# Walking a Two-Helix Minibinder Across a LamB/YcsF Family Protein

The target is a bacterial LamB/YcsF family protein, and the sequence shown may be only one domain of it. The binder is a minibinder of 69 residues that meets the target through two helices, called helix 1 and helix 2 here. The structures are all predicted, and the binding outcomes are computed from their interfaces; nothing has been measured, so whether any design really binds is unknown.

Target sequence: MKLNCDMAEGAGCEAALMPYLDQANIACGAHAGGPELMRSIVALARQHDVSIGAHPGYPDREHFGRESLSATPDQIQAWVTEQVERLAAMSPVDYVKPHGALYHGMHQQPTVMEAIRRAVGELPLMGPAPFAEGLGWSEAFADRRYQADGTLVPRSEARAVLNETETLAQVRQLISDGSVTTDSGGTLALEATTLCVHGDNPAGVRVIHVIREILDAG

Starting binder sequence: MSEDEEAELVARIFRQAEEVLQELAELGDGLDGEERREWKKVVKRLQRRVAPIYIRYRLDLEERRRRRR

The predicted pose of the binder on its target:
């Protein structure tokens, strides 16, 4: 299982996290970041032999790309194409992980998925387990609480982000059993190929070295 | 020292340490394939040993700054 993190979003720990990563999802200047930060993080990822992915979002910096904009499929395709091309001008792009509302829109709205697929061409897509069938990367979250339907507990809820103990327990369960325990106490199978830690979640960031050890042993 | 000054110092020290560790990794470019791979593994372990200390200091400083706001 690979380890990934969203980068160039302003969390400020990129250099400390990069040694642990297999994949870096680099913000392309729409929801966060910009050319200077992108170039800096690309250089850092190359120094550490980390795979470089585009992290395109809705062009809404104010809401950090977490709110869907009213847009046609052609507009979504154009926005994702432009963002992927910005990163491609700096380095070969190995995959694409959409950000925020685009990420969730992939499994919620077939027209959003189609627009993103047209934009990224043959590049592998990273999407959320359990909704990642047919994608290049099936992603689980180390530091987020799951609901029984396979979605995440909304960020607006206090229990949405796991503490250190909960994060490590979820990672161990994902590796040993291929599952997570949901907010209702049930078991949800997740067939994940990559694991995300969010750079803005202090609990997950504090234990990333332990997460790396768990993944390397498995 | 102010919290902003402490944060700047810690960031600078980590950046300097990272630069030295990267230069150590590049010294391996003159080794053959097997020795080069082993050297890079050693440097990666050093990077991973240093990073938790920086992460802890950084997160503690950010938490103190948030509490003051």
């Amino acid at each position: 299982m690979k380890l990934n993190c969203d980068m160039a979003e302003g969390a400020g720990c990129e250099a400390a996290l990069m040694p642990y990563l297999d994949q870096a999802n680099i913000a392309c200047g729409a929801h966060a970041g910009g050319p200077e930060l992108m170039r800096s993080i690309v250089a850092l990822a190359r120094q550490h032999d980390v795979s470089i992915g585009a992290h395109p979002g809705y062009p809404d910096r104010e809401h950090f790309g977490r709110e869907s904009l009213s847009a046609t499929p052609d507009q979504i395709q154009a926005w994702v194409t432009e963002q992927v091309e910005r990163l491609a001008a700096m380095s070969p792009v190995d995959y694409v992980k959409p950000h925020g509302a685009l990420y969730h829109g992939m499994h919620q709205q077939p027209t959003v998925m189609e627009a993103i697929r047209r934009a990224v061409g043959e590049l592998p897509l990273m999407g959320p387990a359990p909704f990642a069938e047919g994608l290049g990367w099936s992603e689980a979250f180390a530091d987020r609480r799951y609901q029984a339907d396979g979605t995440l507990v909304p960020r607006s809820e206090a229990r949405a982000v796991l503490n250190e103990t909960e994060t490590l327990a979820q990672v161990r369960q994902l590796i040993s059993d291929g599952s997570v325990t949901t907010d209702s106490g049930g078991t949800l199978a997740l067939e994940a190929t990559t694991l995300c830690v969010h750079g803005d979640n202090p609990a997950g960031v504090r234990v990333i070295h332990v997460i790396r050890e768990i993944l390397d042993a498995g | 020292m102010s919290e902003d000054e402490e944060a700047e110092l810690v960031a600078r020290i980590f950046r300097q340490a990272e630069e030295v560790l990267q230069e150590l990794a590049e010294l391996g470019d003159g080794l053959d394939g097997e020795e080069r791979r082993e050297w890079k593994k050693v440097v990666k372990r050093l990077q991973r040993r240093v990073a938790p200390i920086y992460i802890r200091y950084r997160l503690d400083l950010e938490e103190r700054r948030r509490r003051r706001r």

The site on the target is mostly helical, with a few loop residues. Small and nonpolar surface comes from A15, A16, L17, P19, P202 and V205, with Y20 beside it. Polar and charged character comes from Q47, H48, D49, R206, H209, R212 and D216, while G12 and C13 lie in a loop.

In the starting design, helix 1 of the binder places F14 on the target's A15 and A16, E18 in a hydrogen bond with H48, and Q22 against Q47. Helix 2 carries more of the contact. Its R48 packs on P19, Y20 and R212 and forms a salt bridge with D216, its I55 packs on A16 and V205, and its D60 pairs with R206. Each mutant below is compared with the incumbent, meaning the best design so far.

## 1. Q22L

The mutation Q22L, on helix 1 of the binder, gives a mutant that is more likely to bind, by the model, and it becomes the incumbent. Q22 packs on the target's Q47; L22 packs on both Q47 and H48. Leucine's nonpolar side chain probably suits this packing role better than glutamine's polar one. Elsewhere, the binder's Y54 loses its packing on A16, so the gain does not come from more contact everywhere.

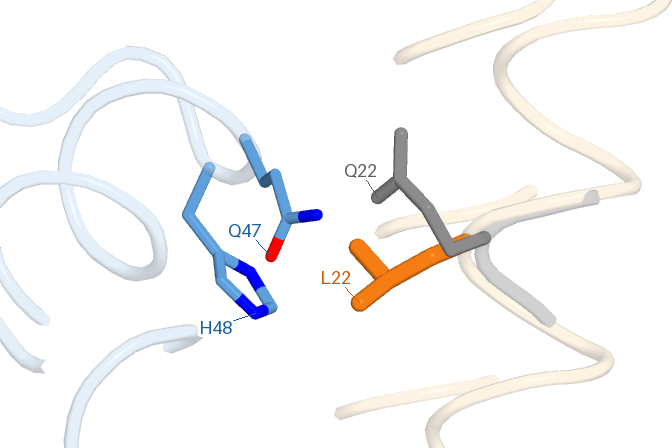
Close-up of Q22L with the target's Q47 and H48; the old side chain is gray, the new one orange and the target's residues blue. Here and below, any dashes link polar atoms that lie close in one sampled model; the text counts only contacts that most of the models share.

## 2. A25Y

A25Y puts a large aromatic residue near the end of helix 1, and the mutant is less likely to bind, by the model. The incumbent stays. A25 has no steady contact with the target, so no existing interaction is given up there. The model does not place Y25 reliably enough to read its contacts. A plausible reading is that the bulky ring finds no settled position in this background.

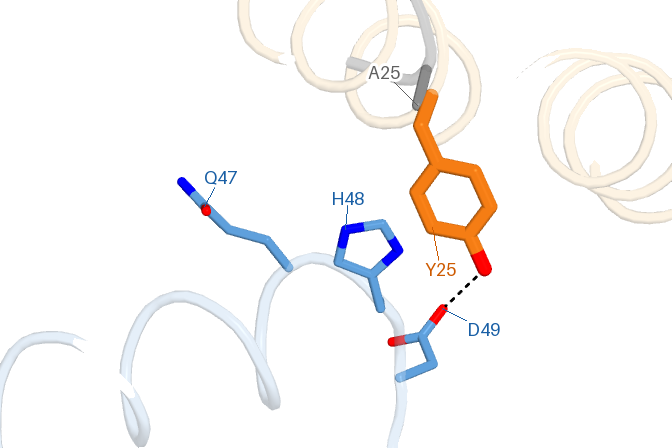
Close-up of A25Y with the target's Q47, H48 and D49.

## 3. L22F, A51E and R58N

This mutant combines L22F on helix 1 with A51E and R58N on helix 2, and it is predicted to destabilize the complex severely. The incumbent is kept. In it, L22 packs on the target's Q47 and H48, A51 packs on A16 and Y20, and R58 makes only slight contact with A11, G12 and C13. None of the new side chains has a trustworthy modelled position. The charge that A51E brings to a spot packed against A16 may be costly, but the three mutations are not separated.

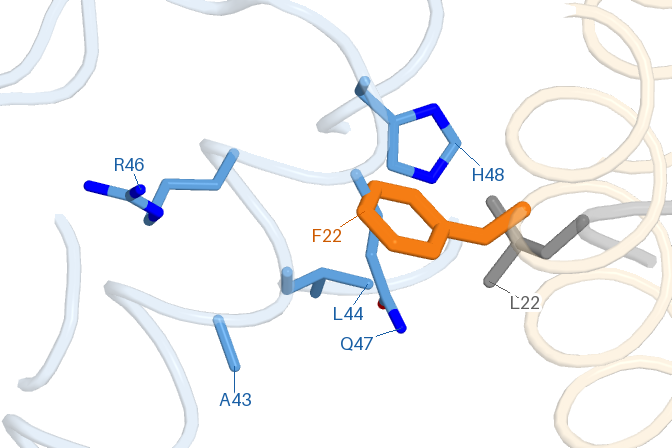
Close-up of L22F, laid onto the earlier design's pose, with the target's A43, L44, R46, Q47 and H48.

## 4. K44N and Q47E

K44N and Q47E both fall on helix 2, and together they make the modelled interaction much weaker, so the incumbent stands. Its K44 packs on the target's P19 and hydrogen-bonds to the backbone of H48, while its Q47 also packs on P19. The replacements cannot be placed with confidence. Asparagine is shorter than lysine and may fail to cover the same ground, though Q47E could equally be responsible.

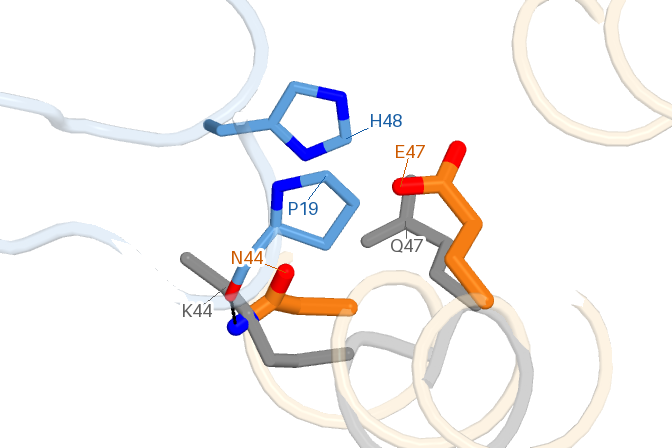
Close-up of K44N and Q47E with the target's P19 and H48.

## 5. E18I, Y54F and I55L

With E18I on helix 1 and Y54F and I55L on helix 2, the mutant is far less likely to bind, by the model. It is not carried forward. In the incumbent, I55 packs on the target's A16 and V205, E18 lightly meets A15, L44 and H48, and Y54 only grazes A16. The new contacts cannot be read. E18I removes a charge close to H48, which may matter, but Y54F and I55L are modest changes and the contacts do not show which mutation does the harm.

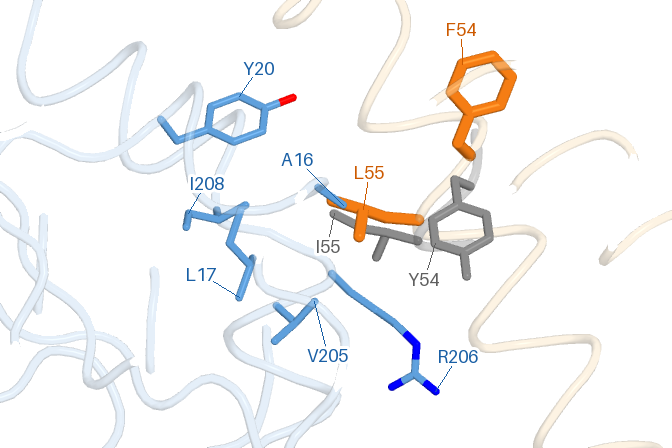
Close-up of Y54F and I55L with the target's A16, L17, Y20, V205, R206 and I208.

## 6. I55M and R58S

I55M and R58S, both on helix 2, are together predicted to destabilize the complex by a large margin, leaving the incumbent in place. I55 packs on the target's A16 and V205; R58 lies near A11, G12 and C13 but touches them only lightly. Neither new side chain has a dependable modelled position. Serine is much shorter than arginine and uncharged, so it probably cannot stand in for it, while the share owed to I55M stays unknown.

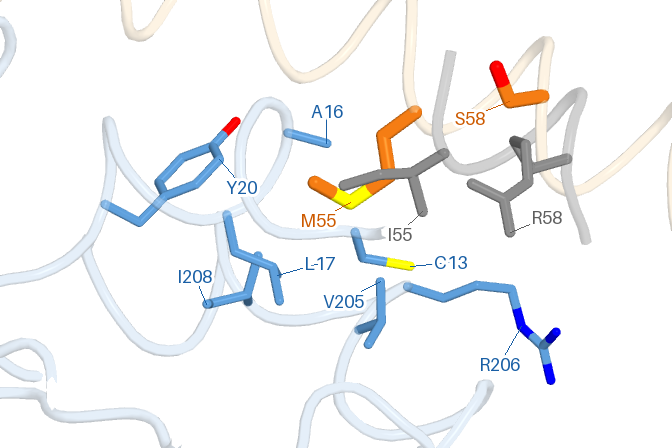
Close-up of I55M and R58S with the target's C13, A16, L17, Y20, V205, R206 and I208.

## 7. F14I, R48L and R56D

F14I on helix 1 joins R48L and R56D on helix 2, and the modelled interaction gets much weaker. The incumbent remains. It has F14 on the target's A15 and A16, and R56 just within reach of R206. Its R48 does the most: it packs on P19, Y20 and R212, hydrogen-bonds to the backbone of P19, and forms a salt bridge with D216. The mutant's contacts are too uncertain to read, but leucine has no charge to offer D216, a likely part of the loss.

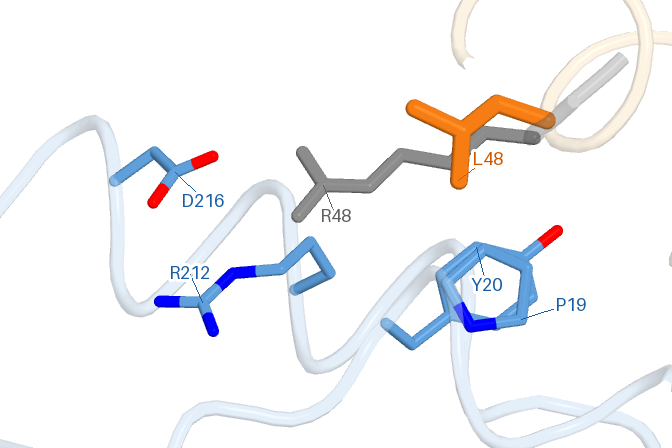
Close-up of R48L with the target's P19, Y20, R212 and D216.

## 8. K44E, R58H and L59M

All three mutations, K44E, R58H and L59M, sit on helix 2, and the mutant is far less likely to bind, by the model. The incumbent holds. Its K44 packs on the target's P19 and hydrogen-bonds to the backbone of H48, its L59 packs on P202 and R206, and its R58 brushes A11, G12 and C13. No replacement is confidently placed. K44E reverses a charge at a working contact, which may contribute, but the effects cannot be divided.

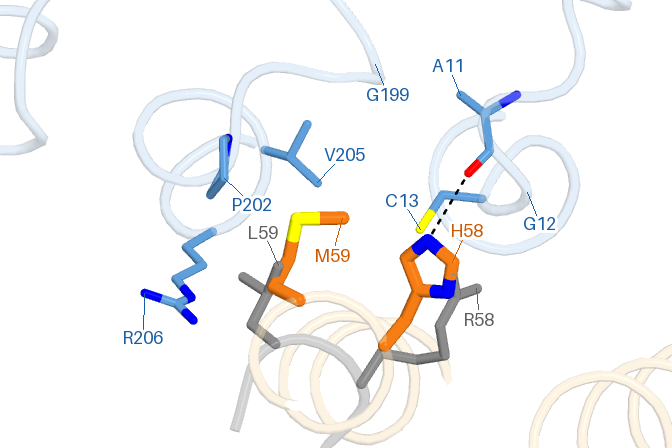
Close-up of R58H and L59M with the target's A11, G12, C13, G199, P202, V205 and R206.

## 9. F14D, E18D and K44E

F14D and E18D change helix 1 and K44E changes helix 2; the trio is predicted to destabilize the complex strongly, and the incumbent is unchanged. There, F14 packs on the target's A15 and A16, E18 lightly meets A15, L44 and H48, and K44 holds P19 and the backbone of H48. The new positions are unreliable. F14D swaps a large aromatic ring for a small charged group against two alanines, a poor match in principle, though it is not tested alone.

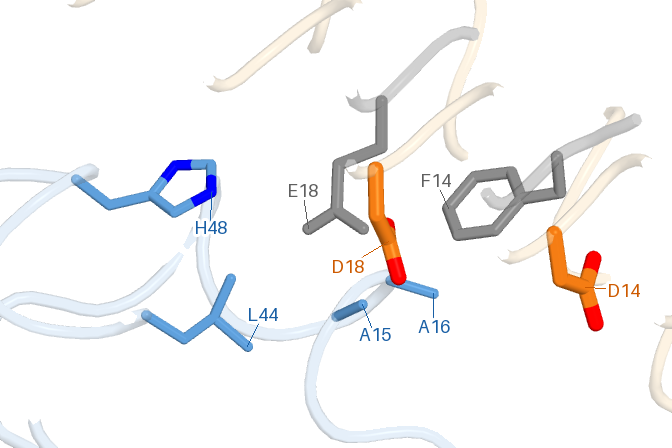
Close-up of F14D and E18D, laid onto the earlier design's pose, with the target's A15, A16, L44 and H48.

## 10. A25Y, V42S and P52K

A25Y on helix 1 returns, now with V42S and P52K on helix 2, and the modelled interaction gets much stronger. This mutant becomes the incumbent. Y25 now packs on the target's D49 and hydrogen-bonds to it, where A25 had no steady contact. K52 keeps the packing that P52 had on H209 and adds a hydrogen bond from its own backbone to Y20. Position 42 has no steady target contact before or after. Elsewhere, K44 gains a hydrogen bond to H48 and Y54 packs on A16.

Tyrosine can both pack and hydrogen-bond, which fits its new role beside D49. Yet A25Y alone is predicted to do worse, so its benefit seems to depend on its companions, and the contacts do not say on which one.

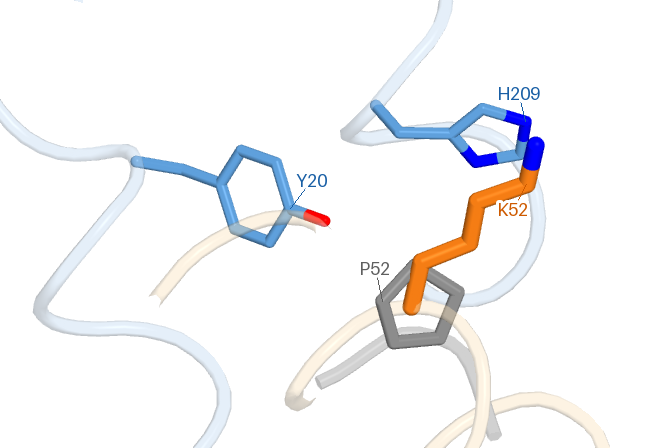
Close-up of P52K with the target's Y20 and H209.

## 11. R56S and R58K

R56S and R58K, near the far end of helix 2, give a mutant that is more likely to bind, by the model, and it takes over as the incumbent. R58 hydrogen-bonds to the backbone of the target's A11 and G12 and packs on C13; K58 keeps the bond to G12 and the packing on C13 but loses A11. Residue 56 only grazes R206 either way, and Y54 loses its packing on A16. The contacts do not explain a gain. One possibility is that R56S eases repulsion by removing a positive charge near R206.

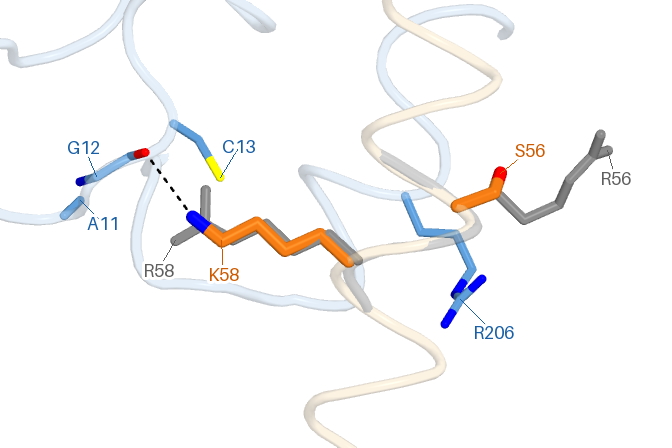
Close-up of R56S and R58K with the target's A11, G12, C13 and R206.

## 12. E18K, L22N and Y54M

E18K and L22N on helix 1, with Y54M on helix 2, make a mutant predicted to destabilize the complex severely, so the incumbent stays. Here the new contacts can be read. K18 packs on the target's A15, as E18 does, and M54 packs on A16, which Y54 only grazes. N22 hydrogen-bonds to Q47 but gives up L22's packing on Q47 and H48. Elsewhere, Q47 of the binder gains packing on H48, while L59 loses V205. Losing the nonpolar side chain at 22 may weigh most, although no single mutation is isolated.

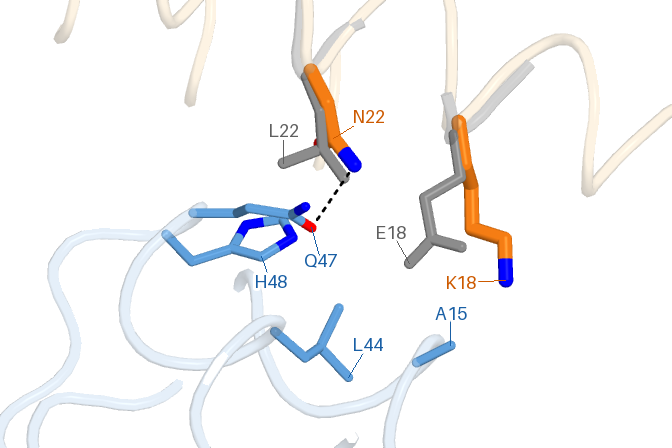
Close-up of E18K and L22N with the target's A15, L44, Q47 and H48.

## 13. Y25N, R48K and L59I

Y25N on helix 1 combines with R48K and L59I on helix 2, and the mutant is far less likely to bind, by the model. It is set aside. N25 has no steady contact, so Y25's packing and hydrogen bond with the target's D49 disappear. K48 still packs on P19 and Y20, but the salt bridge with D216 is gone, as is the hydrogen bond to the backbone of P19. I59 keeps all of L59's contacts.

Around them, the binder's K40 loses its salt bridge with D49, L22 its packing on H48, and K44 its hydrogen bond to H48. New links from E18 to H48 and from E63 to R206 do not compensate. Lysine carries arginine's charge, so charge alone is probably not enough at 48.

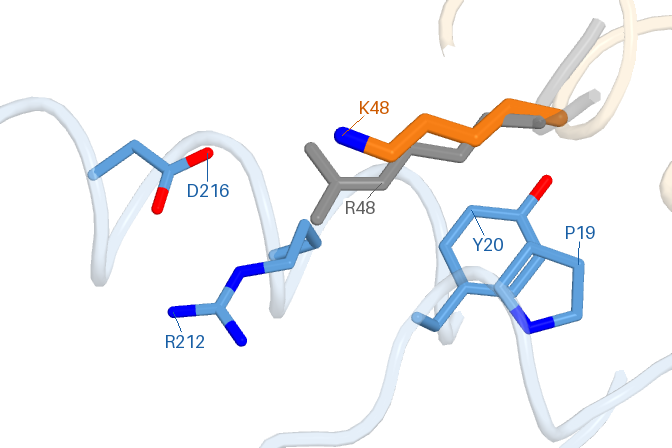
Close-up of R48K with the target's P19, Y20, R212 and D216.

## 14. R15N

R15N, on helix 1, leaves the predicted binding about the same, and the incumbent is retained. Neither R15 nor N15 has a steady contact with the target, which fits the flat result. E18 gains a hydrogen bond to the target's H48 in this model, but that brings no clear improvement.

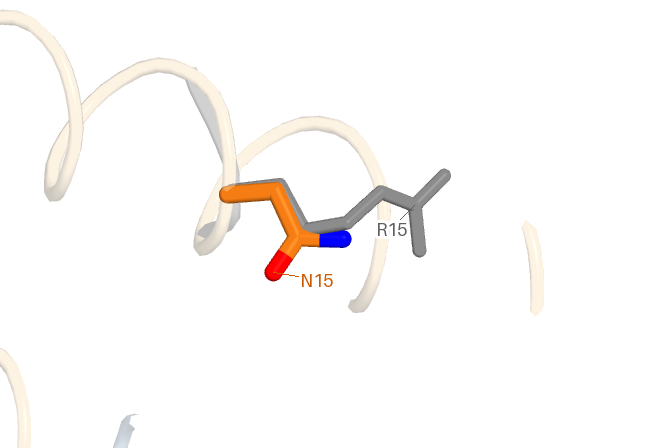
Close-up of R15N, with no target residue near enough to be drawn.

## 15. Q16E

Q16E, next along helix 1, makes the mutant neither more nor less likely to bind, by the model, so the incumbent does not change. Residue 16 has no steady target contact with either side chain. The mutation adds a negative charge, but apparently too far from the target to matter.

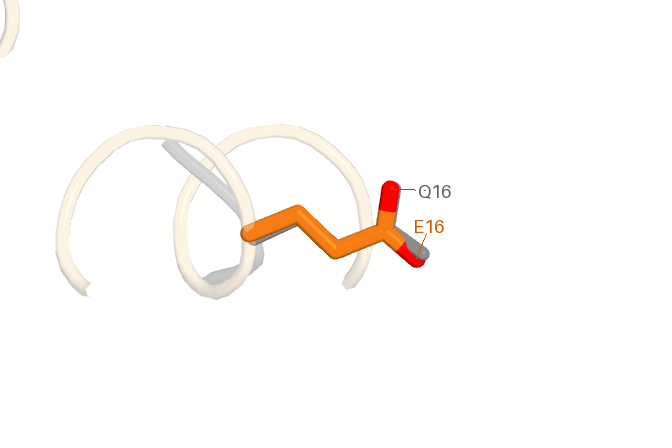
Close-up of Q16E, with no target residue near enough to be drawn.

## 16. R15N and K41R

R15N appears again, paired with K41R on helix 2, and the modelled interaction is essentially unchanged. The incumbent stays. Neither position has a steady target contact before or after, and K41R also preserves the positive charge. The hydrogen bond from E18 to the target's H48 shows up once more, again without a visible benefit.

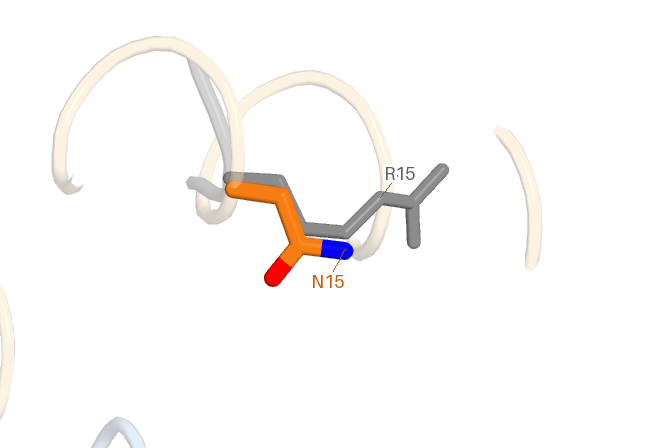
Close-up of R15N from the mutant that also carries K41R, with no target residue near enough to be drawn.

## The final design

The overall best is the mutant from section 11. It carries Q22L, A25Y, V42S, P52K, R56S and R58K, and is predicted to bind far better than the starting design.

Final binder sequence: MSEDEEAELVARIFRQAEEVLLELYELGDGLDGEERREWKKSVKRLQRRVAKIYISYKLDLEERRRRRR

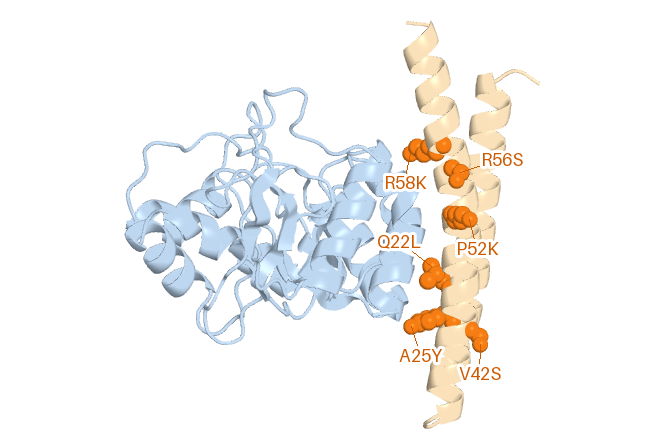
The whole final complex, with the target pale blue, the binder pale orange and the side chains that differ from the start shown as orange spheres.

## What this target wants from a binder

On helix 1, the predictions favor a nonpolar side chain at 22 against the target's Q47 and H48. Leucine's advantage over glutamine is the one gain here isolated to a single mutation. F14 offers an aromatic face to A15 and A16, and its replacements I and D appear only in mutants that fare far worse. Tyrosine at 25 can engage D49, but it is favored only alongside V42S and P52K, not alone.

On helix 2, R48 looks central: it joins packing near P19 and Y20 to a salt bridge with D216, and neither leucine nor lysine appears in a mutant that holds up. K44 serves P19 and H48, and the models give no support for asparagine or glutamate there. Small A51, along with I55 and L59, supplies the nonpolar contact. At 58, a long, positively charged side chain seems to suit the loop at G12 and C13, since lysine is tolerated while N, S and H occur only in failing combinations. D60, never mutated, pairs with R206, as K40 does with D49.

What the predictions advise against is placing charge where the binder packs on the target's alanines, or trading away R48. Most of these warnings come from combined mutations, so they are leads rather than settled rules. Positions 15, 16 and 41 make no steady contact, and the changes tried there alter little, so they are better places to adjust other properties than to seek affinity.